Biochemist: We have a nanobody designed against the spliceosomal protein DIB1.

The target is: MGSAMLQHLPSAWHVDQAILSEETRLVVLRFGSDAEPSCMAMDEQLFRIADLVRNFATIYLVDNKQVPDFNCMYEIYDPCTVMFFWRNKHMQVDFGTGNNNKINFAVGDKAELVDILEVVYRGARKGKGLVVSPKDYSTKWMY

The starting binder is: EVQLVESGGGLVQAGGSLRLSCVASGITDGLRVMAWYRQPPGNERDWVATIMPRLTVYADSVKGRFTVSRDNAKNTLYLQMNSLEPEDTATYYCWDVSRDIWGQGTLVTVSS

Here is the predicted structure of the unmutated complex.
Amino acid sequence: MGSAMLQHLPSAWHVDQAILSEETRLVVLRFGSDAEPSCMAMDEQLFRIADLVRNFATIYLVDNKQVPDFNCMYEIYDPCTVMFFWRNKHMQVDFGTGNNNKINFAVGDKAELVDILEVVYRGARKGKGLVVSPKDYSTKWMY
Amino acid sequence: EVQLVESGGGLVQAGGSLRLSCVASGITDGLRVMAWYRQPPGNERDWVATIMPRLTVYADSVKGRFTVSRDNAKNTLYLQMNSLEPEDTATYYCWDVSRDIWGQGTLVTVSS
């Protein structure tokens, strides 16, 4: 249900335009499939917070099979991957997982997602390319 | 066991001000991410503002006129509404995002 309520980017061109078009907001991309259970769970959380963060973040969904163009480049092989971009730059976040490039684990608390987005946004505005997550996720089960 | 109660709504003339309160009871670890929403008569619930640990954001329609604040000692969230317009008429709700709990709402009516 949440997946149907979020915007999908149907091509590599649309993904590039979404990343390029935002001068003042964080671009949040979920790579995966609406049919994938881990994506369904993530998309429900992203949908519930979309309004809360819309002044500083925008959220898009990307189907990896329909738009395979970024899979090799960003090593998007998990069933559900969330990545952050600021003014055409891929943002890295130290979650404590050993993978600073993406969220590839479940985040069940909406407030935790908002906290992550806030911290990434504030760091990006200060010109940082790597930020530290507000919470340590080293004990999370990876996909 | 956790409850949110909004208050401070009422009838006010255009150009006036109101301050809404949202008191959270049953909370032991404080307020984290909270939001204000409003539901105009006959319409869907609209986002108004979000308060986070280090950032507060507002809908464009209220920016500059509304201010969110909180008193962590009282577990109370406030919405200061200035320069009210008839379009601000709505039932106002607070939402505890972490606990997914909504208040019952308080009605604000702005007349010309």

How does it sit?

Structural biologist: The structures and binding outcomes here are all predictions, with no measurements behind them. The binder's framework residues Y37 and W47, with T50 of CDR2 and W95 and V97 of CDR3, surround target L52. CDR2 also lies across target N55, F56 and E118. Salt bridges join binder R32 to target D115, and binder D100 to target R48.

Biochemist: The first step is M52F/L55V in CDR2. Both original residues touch target F56 and E118, with M52 also reaching target V114, and L55 target Y121. Does the pair improve binding, or is it a liability?

Structural biologist: It's a predicted liability, and the variant cannot be placed reliably. A rigid ring and a shorter branch may fit this surface less well, though either could be responsible.

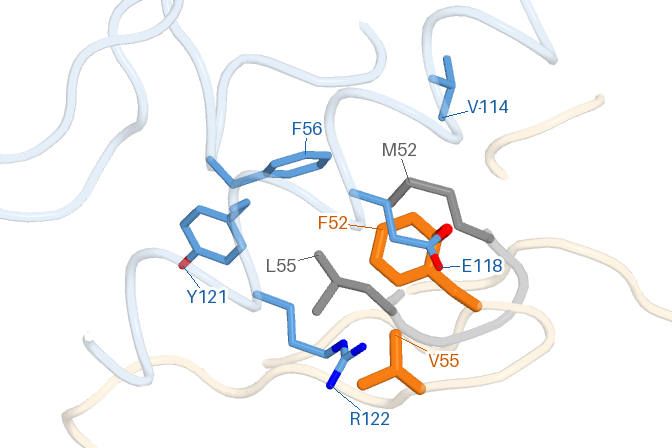
M52F/L55V near target F56, V114, E118 and Y121, with old side chains gray, new ones orange and target residues blue. Only one of the repeated predictions is pictured each time, with dashes for its possible hydrogen bonds; the text counts only contacts that most of the models share.

Biochemist: Binder V33 in CDR1 rests on target A111 and V114, and binder V97 on target L52 and K110. Does V33F/V97Y enhance binding?

Structural biologist: No, it reduces predicted binding. No convincing complex emerges, perhaps because the aromatic rings need more room than the valines.

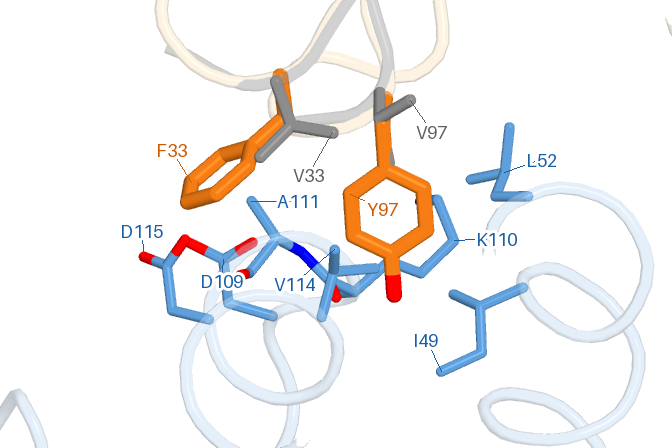
V33F/V97Y overlaid on the earlier design's pose, near target L52, K110, A111 and V114.

Biochemist: M52F/P53R changes that same methionine and a proline that grazes target D115 and E118. Would you keep it or drop it?

Structural biologist: Drop it; modelled binding suffers, and the binder's position is uncertain. That casts suspicion on M52F, although neither pairing isolates it.

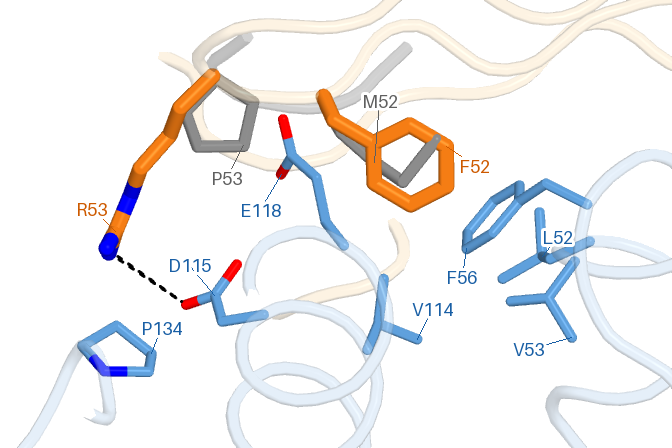
M52F/P53R near target F56, V114, D115 and E118.

Biochemist: Binder V57 in CDR2 lies against target N55 and F56. In which direction does V57E push binding?

Structural biologist: Upward, in the prediction, so V57E is carried forward. Glutamate keeps both contacts and adds a hydrogen bond to target N55. Its methylenes probably stand in for valine while its carboxylate engages the amide.

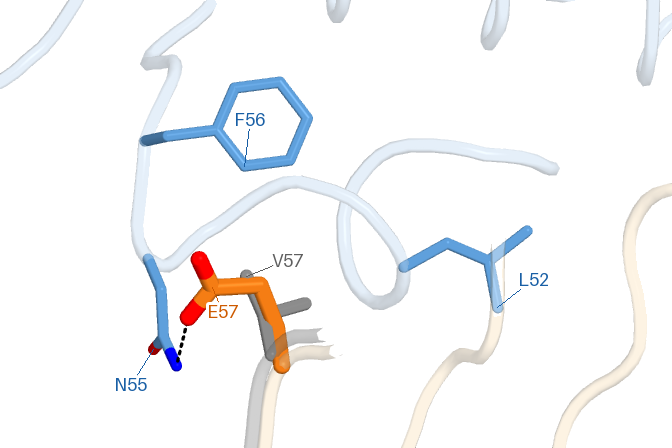
V57E beside target L52, N55 and F56.

Biochemist: Relative to the best design so far, would V33W, replacing the valine on target A111 and V114, raise or lower binding?

Structural biologist: I'd expect it to lower binding sharply. The binder has no dependable placement, suggesting that an indole is too large to sit against this helix.

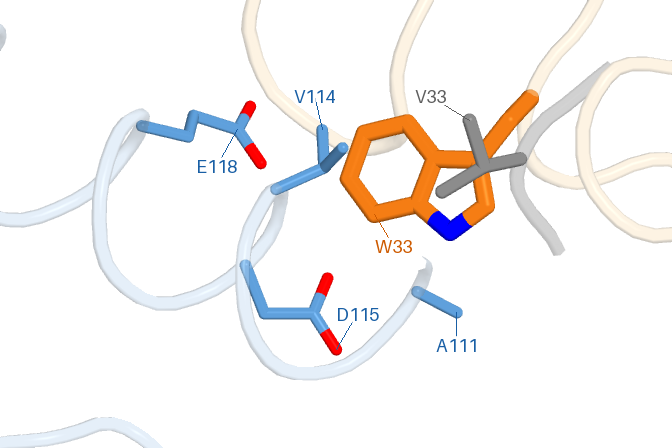
V33W beside target A111, V114, D115 and E118.

Biochemist: Binder R54 in CDR2 holds target E118 through a backbone hydrogen bond and a salt bridge, but lies against the positive target R122. Binder S98 in CDR3 skims target D109 and A111. Is R54T/S98T an improvement or a liability?

Structural biologist: A liability, as computed. T54 keeps the backbone bond and the contact with target R122, trading the salt bridge for a hydrogen bond, while T98 leans on target A111. Threonine's branching might be awkward at either site, but the contacts don't settle the cause.

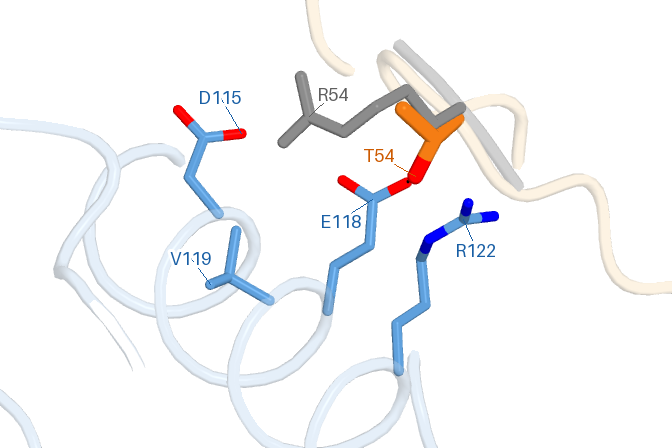
R54T near target D115, E118 and R122.

Biochemist: R32Y/V97N replaces the CDR1 arginine paired with target D115 and the valine on target L52 and K110. Does it enhance binding?

Structural biologist: No, predicted binding falls steeply, leaving no trustworthy bound arrangement. Removing a charge pair and putting an amide against leucine could both contribute.

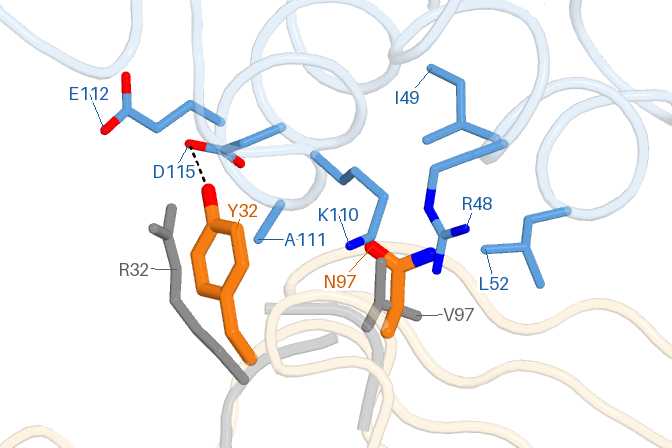
R32Y/V97N near target L52, K110 and D115.

Biochemist: S98Y alters only the serine that skims target D109 and A111. Keep it or drop it?

Structural biologist: Drop it; computed binding suffers badly, and no clear docking remains. Light contact need not mean spare room, and the ring may crowd the target or disturb CDR3.

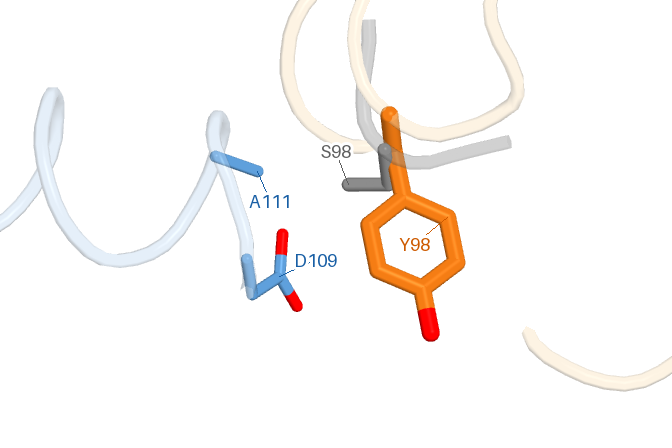
S98Y beside target D109 and A111.

Biochemist: Which way does R54K push binding, at the binder arginine touching target E118 and R122?

Structural biologist: Upward, by prediction, so it joins V57E. Lysine keeps the backbone bond to target E118 and rests against both neighbours. The salt bridge goes, but so does the close approach of like charges, and that relief may outweigh the loss.

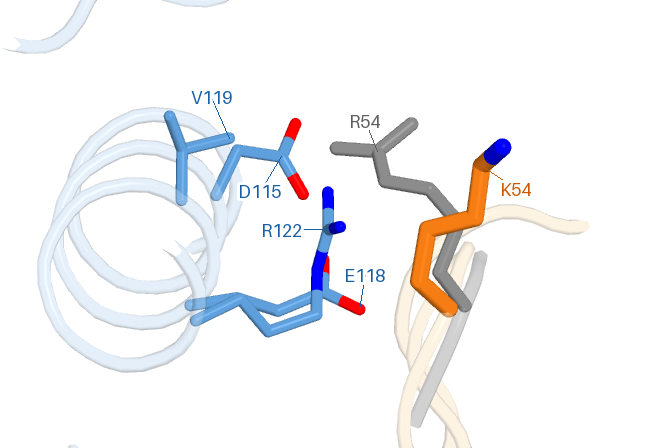
R54K near target D115, E118 and R122.

Biochemist: P53E/K54Y replaces that lysine and the proline grazing target D115 and E118. Should it raise or lower binding?

Structural biologist: Raise it, the prediction says, and both substitutions enter the best design so far. E53 gains a backbone hydrogen bond to target E118, plausibly because it has the amide hydrogen that proline lacks. Y54 preserves lysine's contacts without a positive charge beside target R122. Either or both could help.

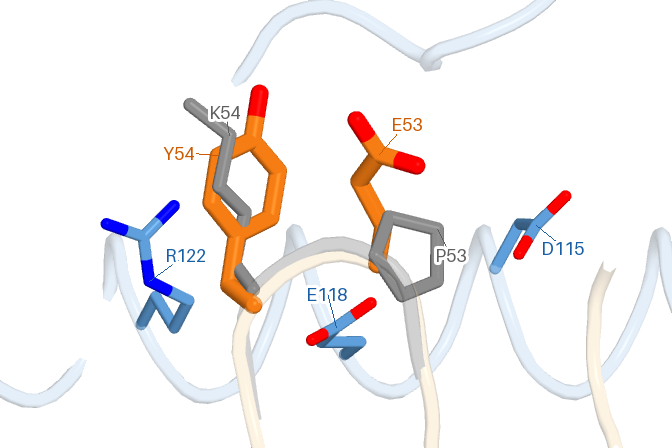
P53E/K54Y beside target D115, E118 and R122.

Biochemist: Binder A59 in CDR2 only brushes the target's R54. Does A59T improve binding, or is it a liability?

Structural biologist: Neither; it's predicted to be about neutral, so alanine stays. Threonine adds a hydrogen bond to that arginine, which may merely replace bonds to water.

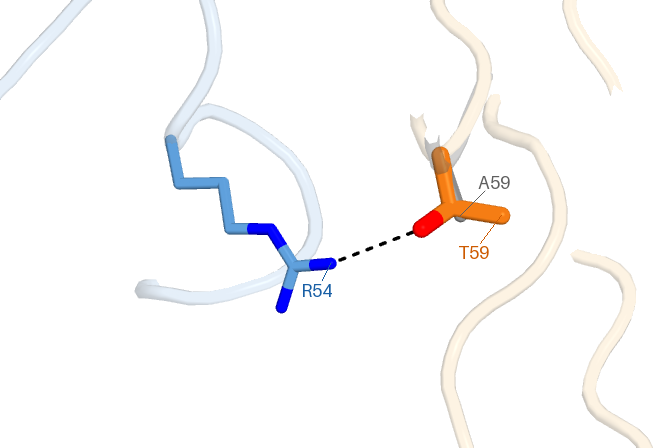
A59T beside target R54.

Biochemist: Does V97Y alone, at the valine on target L52 and K110, enhance binding?

Structural biologist: No, it greatly reduces modelled binding, and the complex is poorly defined. This step isolates the tyrosine, and suggests that the site needs a compact nonpolar side chain.

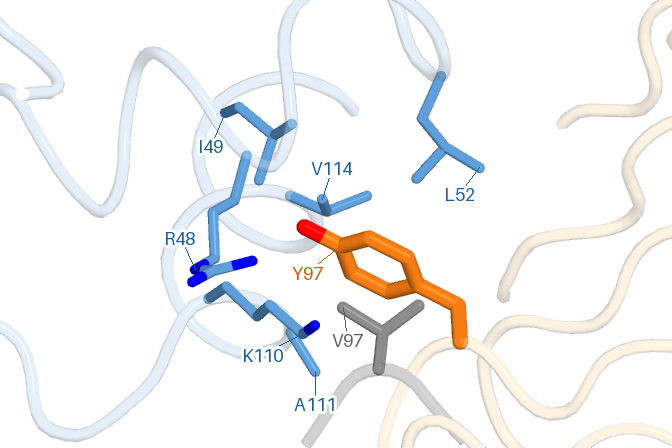
V97Y among target R48, I49, L52 and K110.

Biochemist: V33L/E53N changes the valine on target A111 and V114 and the glutamate whose backbone bonds to target E118. Would you keep it?

Structural biologist: Drop it; predicted binding suffers. Those contacts survive, N53 adds a hydrogen bond to target D115, and binder L55 meets target F56. However, binder W95 and D100 lose their packing against target K110, and binder S98 loses a hydrogen bond to target D109. The longer leucine might nudge CDR3 away, but its effect can't be separated from the asparagine's.

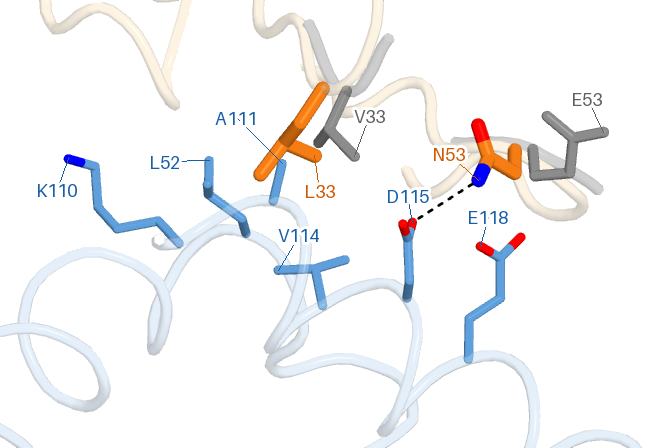
V33L/E53N near target A111, V114, D115 and E118.

Biochemist: In the best design so far, S98 bonds to target D109, and D100 forms salt bridges with target R48 and K110. In which direction does S98R/D100G push binding?

Structural biologist: Far downward, as modelled. R98 pairs with target D109 and touches target A111, but G100 makes no lasting contact. Binder R32 also loses its bridge to target D109, and binder W95 its contact with target R48. One new charge pair apparently can't repay those losses.

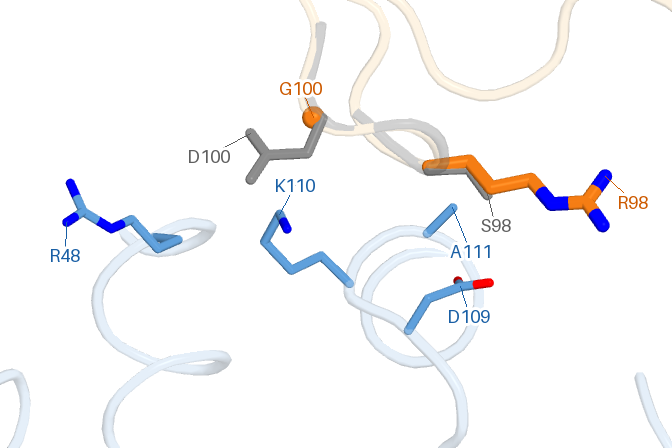
S98R/D100G near target R48, D109, K110 and A111.

Biochemist: Binder M52 covers target F56, V114 and E118, while binder Y54 lies on target E118 and R122. Would M52G/Y54V raise or lower binding?

Structural biologist: It's expected to lower it greatly, with no credible binding geometry. Both substitutions remove packing surface, and glycine may also loosen CDR2.

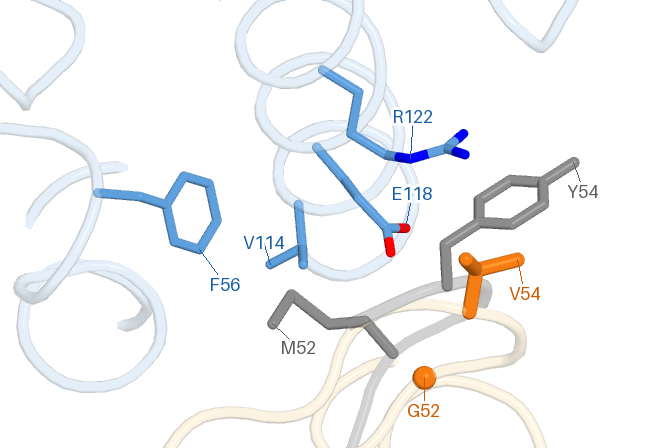
M52G/Y54V overlaid on the earlier design's pose, near target F56, V114, E118 and R122.

Biochemist: D100P replaces only the aspartate bridging target R48 and K110. Improvement or liability?

Structural biologist: A severe liability, by prediction. Proline touches target R48 but forms neither salt bridge. Binder W95 and S98 lose target K110 and D109 respectively, while binder L55 and V97 gain target F56 and A111. Together with the glycine variant, this suggests that the negative charge matters, though both replacements could also reshape the loop.

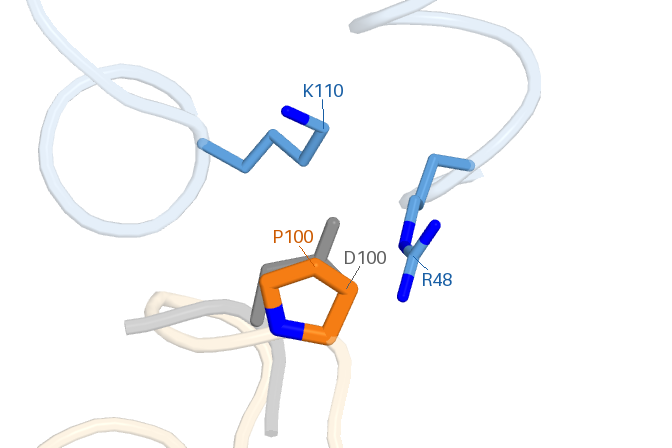
D100P beside target R48 and K110.

Biochemist: E53R reverses the charge of a residue whose backbone bonds to target E118. Does it enhance binding?

Structural biologist: No, computed binding is essentially unaltered, so glutamate stays. Arginine keeps the backbone bond and adds a salt bridge to target D115, while binder S98 loses its bond to target D109. The backbone may matter more here than the charge.

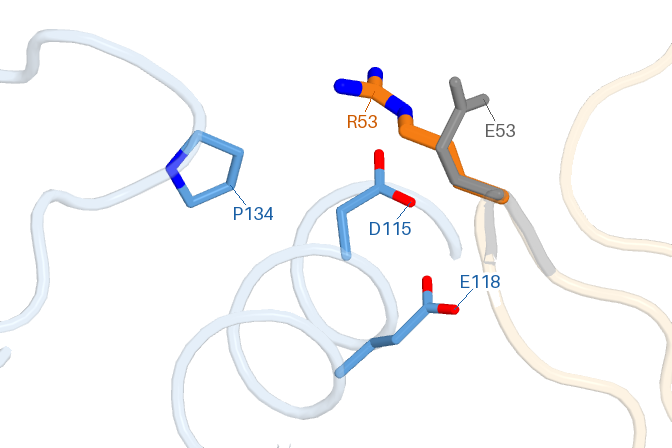
E53R near target D115, E118 and P134.

Biochemist: Which design is best overall?

Structural biologist: The one carrying P53E/R54Y/V57E relative to the start. It is predicted to bind far better, with a confidently modelled interface.

Its sequence is: EVQLVESGGGLVQAGGSLRLSCVASGITDGLRVMAWYRQPPGNERDWVATIMEYLTEYADSVKGRFTVSRDNAKNTLYLQMNSLEPEDTATYYCWDVSRDIWGQGTLVTVSS

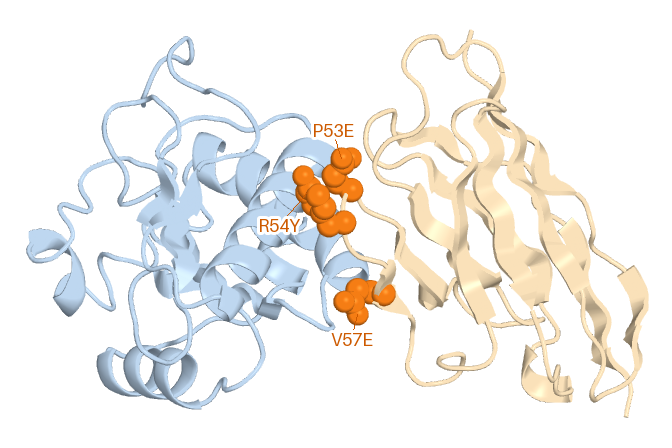
The whole final complex, with the target pale blue, the binder pale orange and side chains that differ from the start as orange spheres.

Biochemist: What does this target want from a binder?

Structural biologist: The predictions favor a close nonpolar fit around target L52, F56, A111 and V114, with compact valines at binder positions 33 and 97 and probably a flexible methionine at 52. Binder Y37, W47, T50 and W95 complete that surface, though no substitution tests them.

In CDR2, they favor backbone hydrogen bonds from positions 53 to 55 to target E118. Binder position 53 accepts either charge, tyrosine at 54 appears to suit the space beside target R122, and glutamate at 57 reaches target N55. Elsewhere, they favor an acidic binder residue at 100 between target R48 and K110, a small serine at binder 98, and probably binder R32 facing target D109 and D115.

They argue against bulky rings at binder 33, 97 and 98, and against gaining a new polar contact at the cost of CDR3's hold on target R48 and K110.